# Side-chain replacements in a minibinder against an OsmC-like protein

The surface this binder covered, on an OsmC-like protein from Gammaproteobacteria, was built mainly from two helical stretches, with a short loop and the N-terminal segment alongside. It mixed small and hydrophobic side chains with several positively charged ones. All structures and binding outcomes here were computed, and none came from an assay.

Target sequence: MQDLPHQYHVQAQGKPGENLDVCVENVPKLTVAPPAQFGGPGDEWSPEDLFMASISSCFILSFRAIAKASKFTWSSIQCDSTGTLERVEGKTRFTKIITKATLVIPSVENIENAERLLHKAEQSCLVVNSLTSESELQCEISILE

Starting minibinder, 90 residues: SYNGLTPVEAIAVLTERMLGAEDDKEYFNVMDDMIDVLDEDVSEKEFKEIQALTSARFHQYVKDHNASEEYYQDLMNVLAVMKMAYYNKF

The predicted pose of the binder on its target:
Amino acid sequence: MQDLPHQYHVQAQGKPGENLDVCVENVPKLTVAPPAQFGGPGDEWSPEDLFMASISSCFILSFRAIAKASKFTWSSIQCDSTGTLERVEGKTRFTKIITKATLVIPSVENIENAERLLHKAEQSCLVVNSLTSESELQCEISILE
Amino acid sequence: SYNGLTPVEAIAVLTERMLGAEDDKEYFNVMDDMIDVLDEDVSEKEFKEIQALTSARFHQYVKDHNASEEYYQDLMNVLAVMKMAYYNKF
């Protein structure tokens, strides 16, 4: 466990009319293009998609860490992050992020604790906590059949 | 505030409750309370003291009880989540 501060490095490269390469050392490259909403091809990752992906992945990884440290048993999780982009006072920004967590657990008696952990995961998600956007967590908890 | 204690005192009490937990429900409740304490107004100086004391106590407990490698890793996970909870709070 490394002391803060931590540094993270990403490189992006591009040429006119071509998709971008986005690279992290020892990590498979990503191909990036504008989203369809801004006239892009719609078949590659976009900066907007990567922003939502960072939120979803941060949430799930925070949940996994807290659940493990709490000895809480769970079966599967899905996270759907939706960001709303709009113009406010002459600037275009993400104003709201809705995170929907769908969690499957083995026992109905643990639903209340599952919901508590989902909220603790949101509180502990550094990506969301770095934003000025309004954030909302929606929880769906079901029992494994 | 946990029982009117300072953050350092509260985490020390919770650490002993965790090490003495008899089932997973009690262990869960202790971790939940630890996160709540660390979400309060805790200075970085206080948090670094909490880390040092908690780590020392966990290592001593593992030594004194010949704790399993799995239990040792469980305690190391608690330290990791405490760091996450403190530095990632609103």

At the start, binder helix 2 laid Tyr27, Phe28 and Met31 against target residues Ala69 to Phe72, while its Asp32 and Asp36 paired with target Lys120. Binder helix 4 set Val81 and Met84 against target Ile66 and its neighbours. Each variant was made from the best design so far, the incumbent, and compared with it.

## Variant 1: Y27W

Honestly, Y27W looked like a large improvement in predicted binding. Binder Tyr27 had rested against target Lys71 alone. Tryptophan kept that contact, reached target Ser70 and hydrogen bonded to the backbone of target Ala69. The indole probably suited this helix end because it combines a broad face with an NH donor. Trp27 was carried forward.

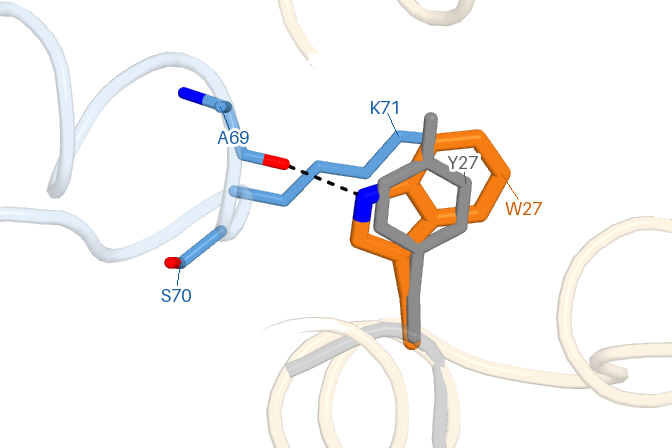
Y27W beside target Ala69, Ser70 and Lys71, with the old side chain gray, the new one orange and target residues blue. Here and below, any dashes link polar atoms that lie close in one sampled model; only those that persist from model to model count as bonds in the text.

## Variant 2: D32Q+Y87P

Assessed for binding, D32Q+Y87P was predicted to hold the target about as strongly as the incumbent. Binder Asp32 had formed salt bridges with target Arg116 and Lys120; glutamine lay against both and hydrogen bonded to target Ser70. In helix 4, proline gave up binder Tyr87's contact with target Leu4. The effects may have been small or may have cancelled, and neither replacement was kept.

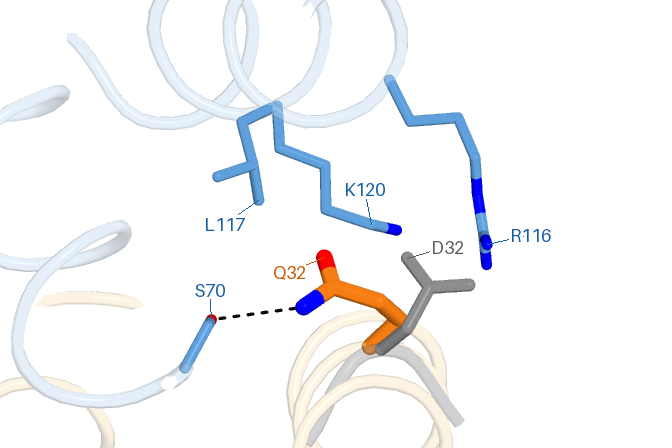
D32Q with target Ser70, Arg116, Leu117 and Lys120.

## Variant 3: K89Q

With K89Q in the binder, affinity was expected to fall. Lys89, in the binder's C-terminal tail, had only grazed the target, whereas glutamine hydrogen bonded to target His6. However, binder Asn88 lost its hold on target Ser124, and binder Asp32 lost a backbone hydrogen bond to target Lys120. Those losses may have outweighed the gains here and elsewhere.

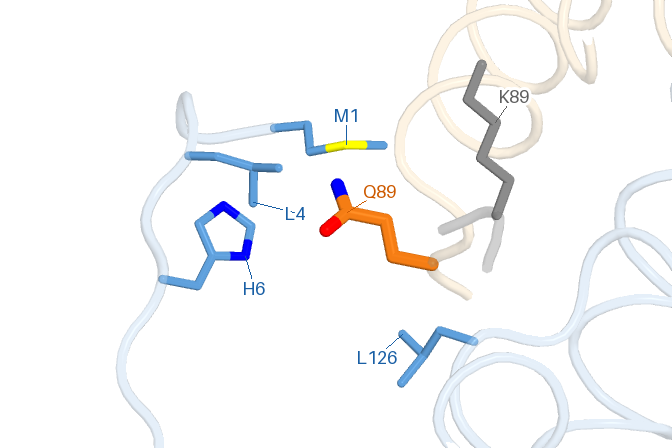
K89Q, with the old binder laid onto the new pose, near target Met1, Leu4, His6 and Leu126.

## Variant 4: D32L

D32L looked like a wash in the predictions. Leucine traded binder Asp32's salt bridges for nonpolar contact with the same target residues, Arg116 and Lys120. Both have long carbon stems beneath their charges, so packing there plausibly made up for the lost ion pairs. Asp32 stayed in the binder.

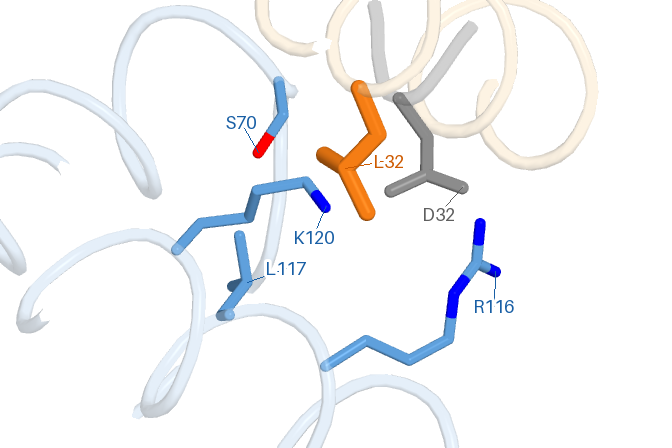
D32L among target Ser70, Arg116, Leu117 and Lys120.

## Variant 5: M84T+A85S

The computed binding of M84T+A85S was about as strong as the incumbent's. Binder Met84 had reached target Ala65, Ile66 and Ser124, while the shorter threonine merely brushed target Met1. Binder Ala85 had scarcely met target Ser124, and serine found no stable partner. The methionine's packing was apparently dispensable, but the pair was not adopted.

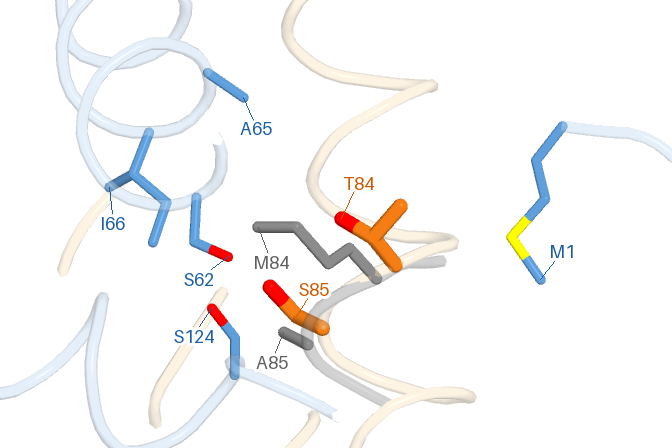
M84T+A85S with target Met1, Ser62, Ala65, Ile66 and Ser124.

## Variant 6: D39M+A85K

If the binder carried D39M+A85K, its affinity was predicted to hold steady. Binder position 39, in helix 2, only skimmed target Gln123 with either side chain. Lysine at 85 reached further than alanine, hydrogen bonding to target Ser124 and the backbone of target Lys120. Those bonds may only have repaid the cost of taking a charge partly out of water. The incumbent stood.

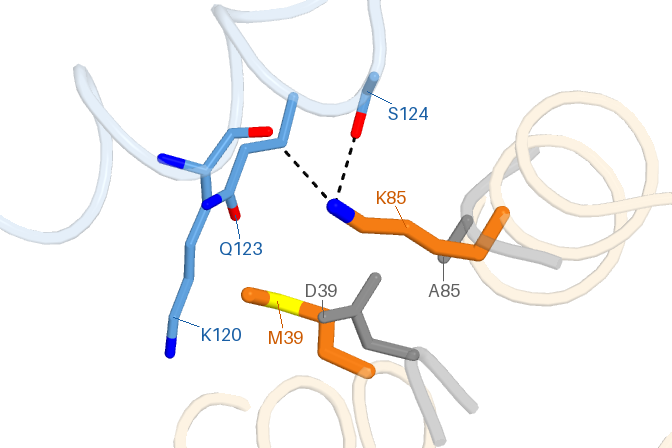
D39M+A85K facing target Lys120, Gln123 and Ser124.

## Variant 7: D24W+K83Q

Frankly, D24W+K83Q looked like a step backward in modelled affinity. Binder Asp24 had leaned on target Lys71, and tryptophan lay against target Asn110 instead. Glutamine preserved binder Lys83's contact with target Met1 but lost its salt bridge to target Asp3. Either replacement could have been responsible, since neither was tried alone.

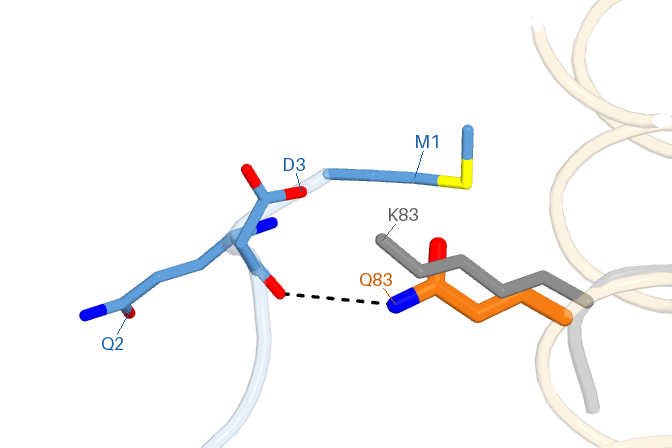
K83Q beside target Met1, Gln2 and Asp3.

## Variant 8: F28Q+I35L

When it came to binding, F28Q+I35L was computed to be weaker than the incumbent. Binder Phe28 had nestled among target Ser70, Phe72, Asn113 and Leu117. Glutamine kept the first two and hydrogen bonded to the backbone of target Lys71. Binder position 35 touched target Lys120 as either isoleucine or leucine. The missing ring seemed the likelier cause, although this pair could not establish that.

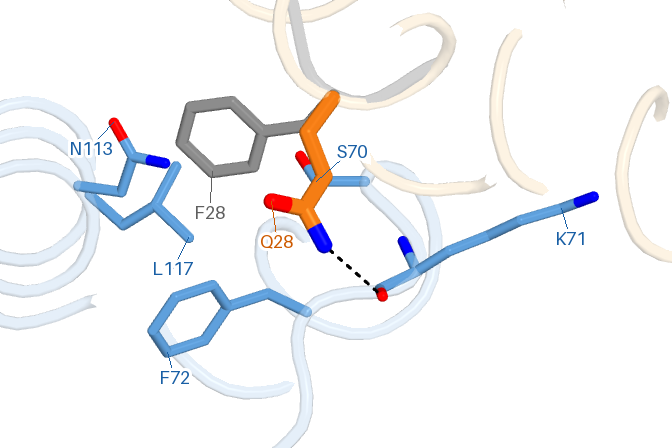
F28Q with target Ser70, Lys71, Phe72, Asn113 and Leu117.

## Variant 9: I35L+A85F

With I35L+A85F, the binder's affinity was expected to rise. Leucine at 35 met target Lys120 as isoleucine had. Phenylalanine at 85 spread across target Lys120, Gln123 and Ser124, a surface that alanine had hardly reached, and binder Asp36 gained a salt bridge to target Arg116. Filling that space was a plausible explanation, though neither replacement was isolated. Both entered the incumbent.

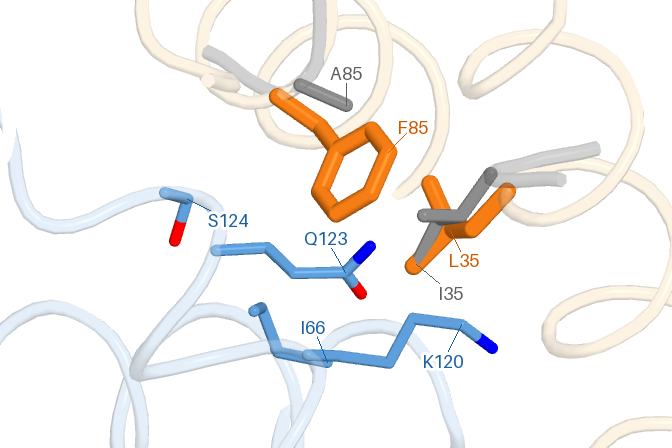
I35L+A85F with target Ile66, Lys120, Gln123 and Ser124.

## Variant 10: F85R+K89A

F85R+K89A looked like a big step backward for predicted binding. Arginine exchanged binder Phe85's packing for hydrogen bonds to target Gln123, Ser124 and the Lys120 backbone, while binder helix 2 lost several polar contacts. Alanine at 89, like lysine, made only glancing contact. Hydrogen bonds may have been a poor substitute for the ring, but K89A could have shared the blame.

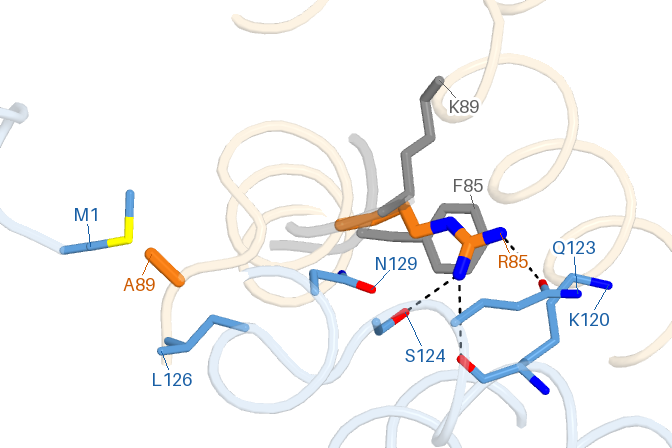
F85R+K89A with target Met1, Lys120, Gln123, Ser124, Leu126 and Asn129.

## Variant 11: D36E

In the model, D36E bound about as strongly as the incumbent. Glutamate made the same salt bridges to target Arg116 and Lys120 that binder Asp36 had made from helix 2. These flexible partners could presumably accommodate an acid one carbon longer. The aspartate was retained.

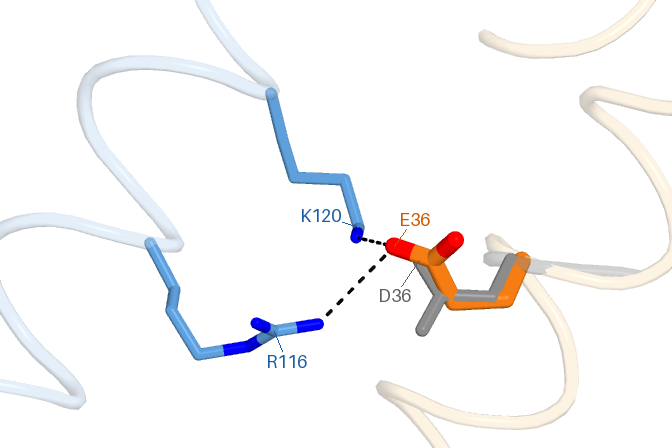
D36E opposite target Arg116 and Lys120.

## Variant 12: M84V

Given M84V, the binder's predicted affinity held steady. Binder Met84 had been touching target Ile66, and valine touched target Met1 instead. Together with the earlier threonine variant, this suggested that position 84 did not need a long side chain. The incumbent was unchanged.

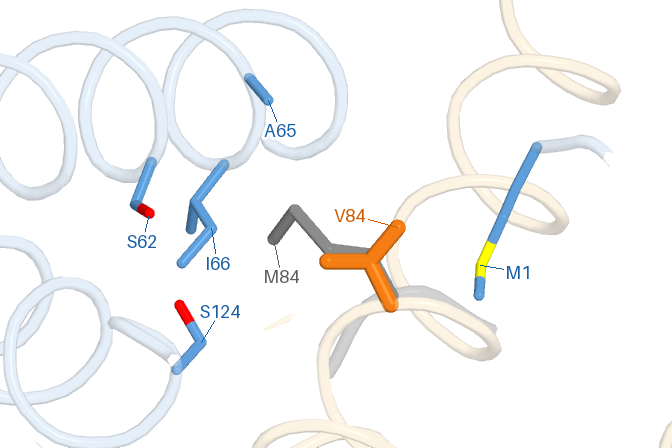
M84V near target Met1, Ser62, Ala65, Ile66 and Ser124.

## Variant 13: V81K

Honestly, V81K looked like a major setback in computed affinity. Binder Val81 had sat on a nonpolar patch formed by target Ala65, Ile66 and Ala69. Lysine kept those contacts and added a hydrogen bond to target Ser124, while binder Met84 came away from target Ile66. Burying a long, charged side chain there probably cost much more than the bond returned.

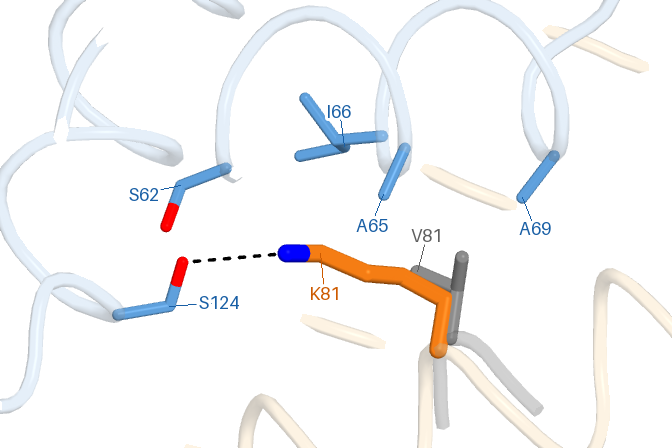
V81K with target Ser62, Ala65, Ile66, Ala69 and Ser124.

## Variant 14: D39L

Judged on binding, D39L was predicted to roughly match the incumbent. Binder Asp39 had by now formed a hydrogen bond with target Gln123, and leucine simply rested against that residue. The site seemed to accept either polar or nonpolar contact, and the replacement was not kept.

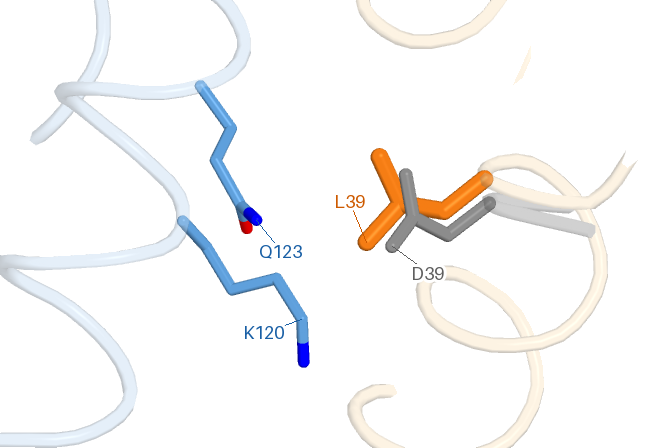
D39L beside target Lys120 and Gln123.

## Variant 15: W27K+K83S

If the binder carried W27K+K83S, its affinity was expected to fall sharply. Lysine at 27 still touched target Lys71 but lacked tryptophan's contact with target Ser70 and its bond to the Ala69 backbone. Serine at 83 surrendered lysine's salt bridge with target Asp3 and its bond to the backbone of target Met1. Two separate parts of the interface lost contacts, so the damage could not be apportioned.

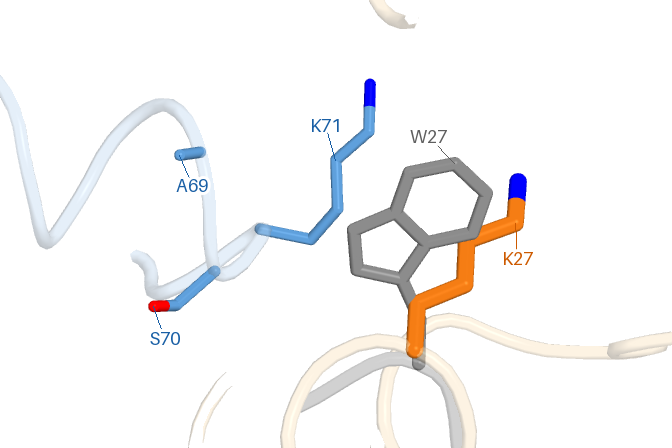
W27K with target Ala69, Ser70 and Lys71.

## Variant 16: F28Q

On its own, F28Q looked like a step backward in the predictions. Glutamine hydrogen bonded to target Asn113 and the Lys71 backbone, but lost binder Phe28's packing against target Asn113 and Leu117. This time the decline belonged to a single replacement, supporting the idea that this partly hydrophobic site preferred a ring to extra polar bonds.

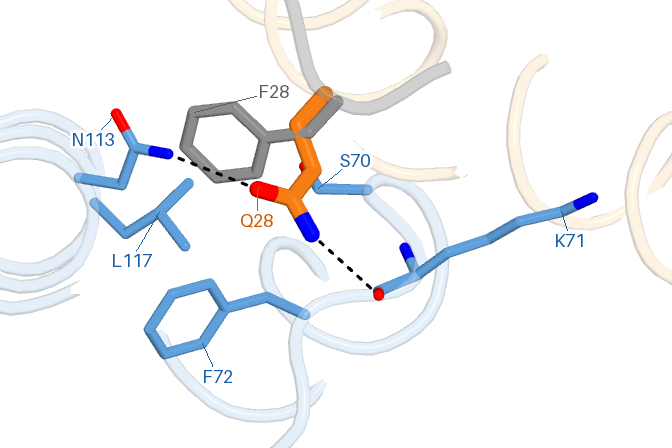
F28Q among target Ser70, Lys71, Phe72, Asn113 and Leu117.

## Variant 17: F90N

F90N was computed to bind the target more strongly than the incumbent. At the binder's C-terminus, phenylalanine and asparagine both lay against target Asn129 and made a backbone-to-backbone hydrogen bond with target Gln123. The contacts therefore did not explain the gain. Asn90 joined the incumbent.

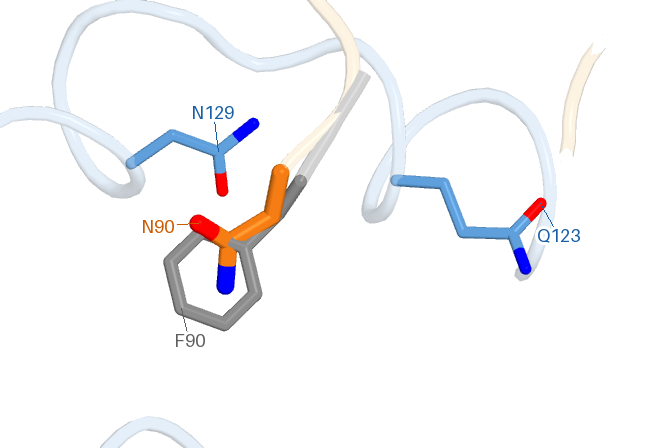
F90N beside target Gln123 and Asn129.

## Variant 18: L35D

With L35D in place, predicted affinity fell. Aspartate kept binder Leu35's contact with target Lys120 and added a salt bridge to it, but binder Asp36 lost its bridges to both target Arg116 and Lys120. Another acid beside binder Asp32 and Asp36 may have repelled its neighbours and competed for their partners.

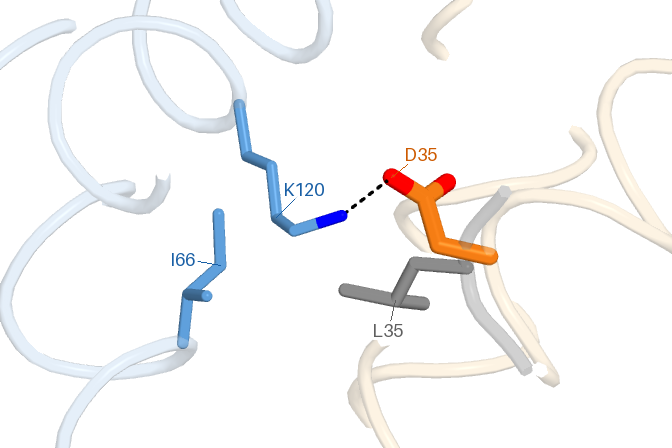
L35D with target Ile66 and Lys120.

## Variant 19: F28S+K89N

F28S+K89N looked like a step down in modelled binding. Serine retained only target Ser70 from binder Phe28's site. Asparagine at 89, where lysine had made little contact, hydrogen bonded to the backbone of target Gln123, while binder Asn90 lost its own bond there. Single replacements at both 28 and 89 had already fared worse, so either could have contributed.

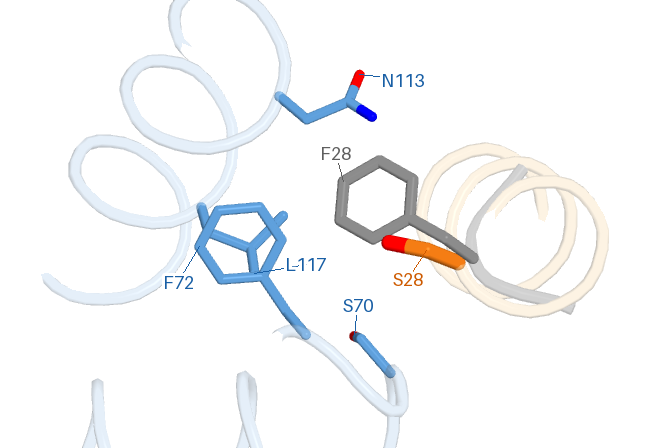
F28S with target Ser70, Phe72, Asn113 and Leu117.

## The best design and what the target wants

The best design came from variant 17 and carried Y27W+I35L+A85F+F90N. It was predicted to bind far better than the start, with a confidently modelled interface.

Final sequence: SYNGLTPVEAIAVLTERMLGAEDDKEWFNVMDDMLDVLDEDVSEKEFKEIQALTSARFHQYVKDHNASEEYYQDLMNVLAVMKMFYYNKN

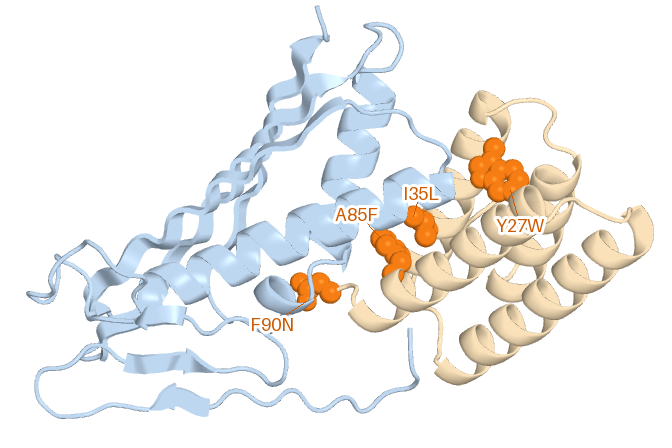
The whole final complex, with the target pale blue, the binder pale orange and side chains that differ from the start as orange spheres.

The predictions favored aromatic and nonpolar side chains at the binder's main contacts. On helix 2, that meant tryptophan at 27 against target Ala69 to Lys71, and phenylalanine at 28 between target Phe72 and Leu117. On helix 4, it meant a compact valine at 81 over target Ala65, Ile66 and Ala69, and phenylalanine at 85 across target Lys120, Gln123 and Ser124. The gain from that last ring was seen only together with leucine at 35.

Around these contacts, an acid of either length at binder position 36 suited target Arg116 and Lys120, and asparagine was preferred to phenylalanine at 90 for no evident reason. Binder positions 32, 39 and 84 tolerated the replacements tried. Binder Lys83 and Lys89 seemed worth keeping, although Lys83 was only ever changed alongside another residue.

The predictions disfavored lysine at binder position 81, a polar side chain in place of the ring at 28, and an extra acid at 35. Each of these could offer the target a new hydrogen bond or salt bridge and still lower computed affinity, so the safer choice was to preserve the nonpolar packing.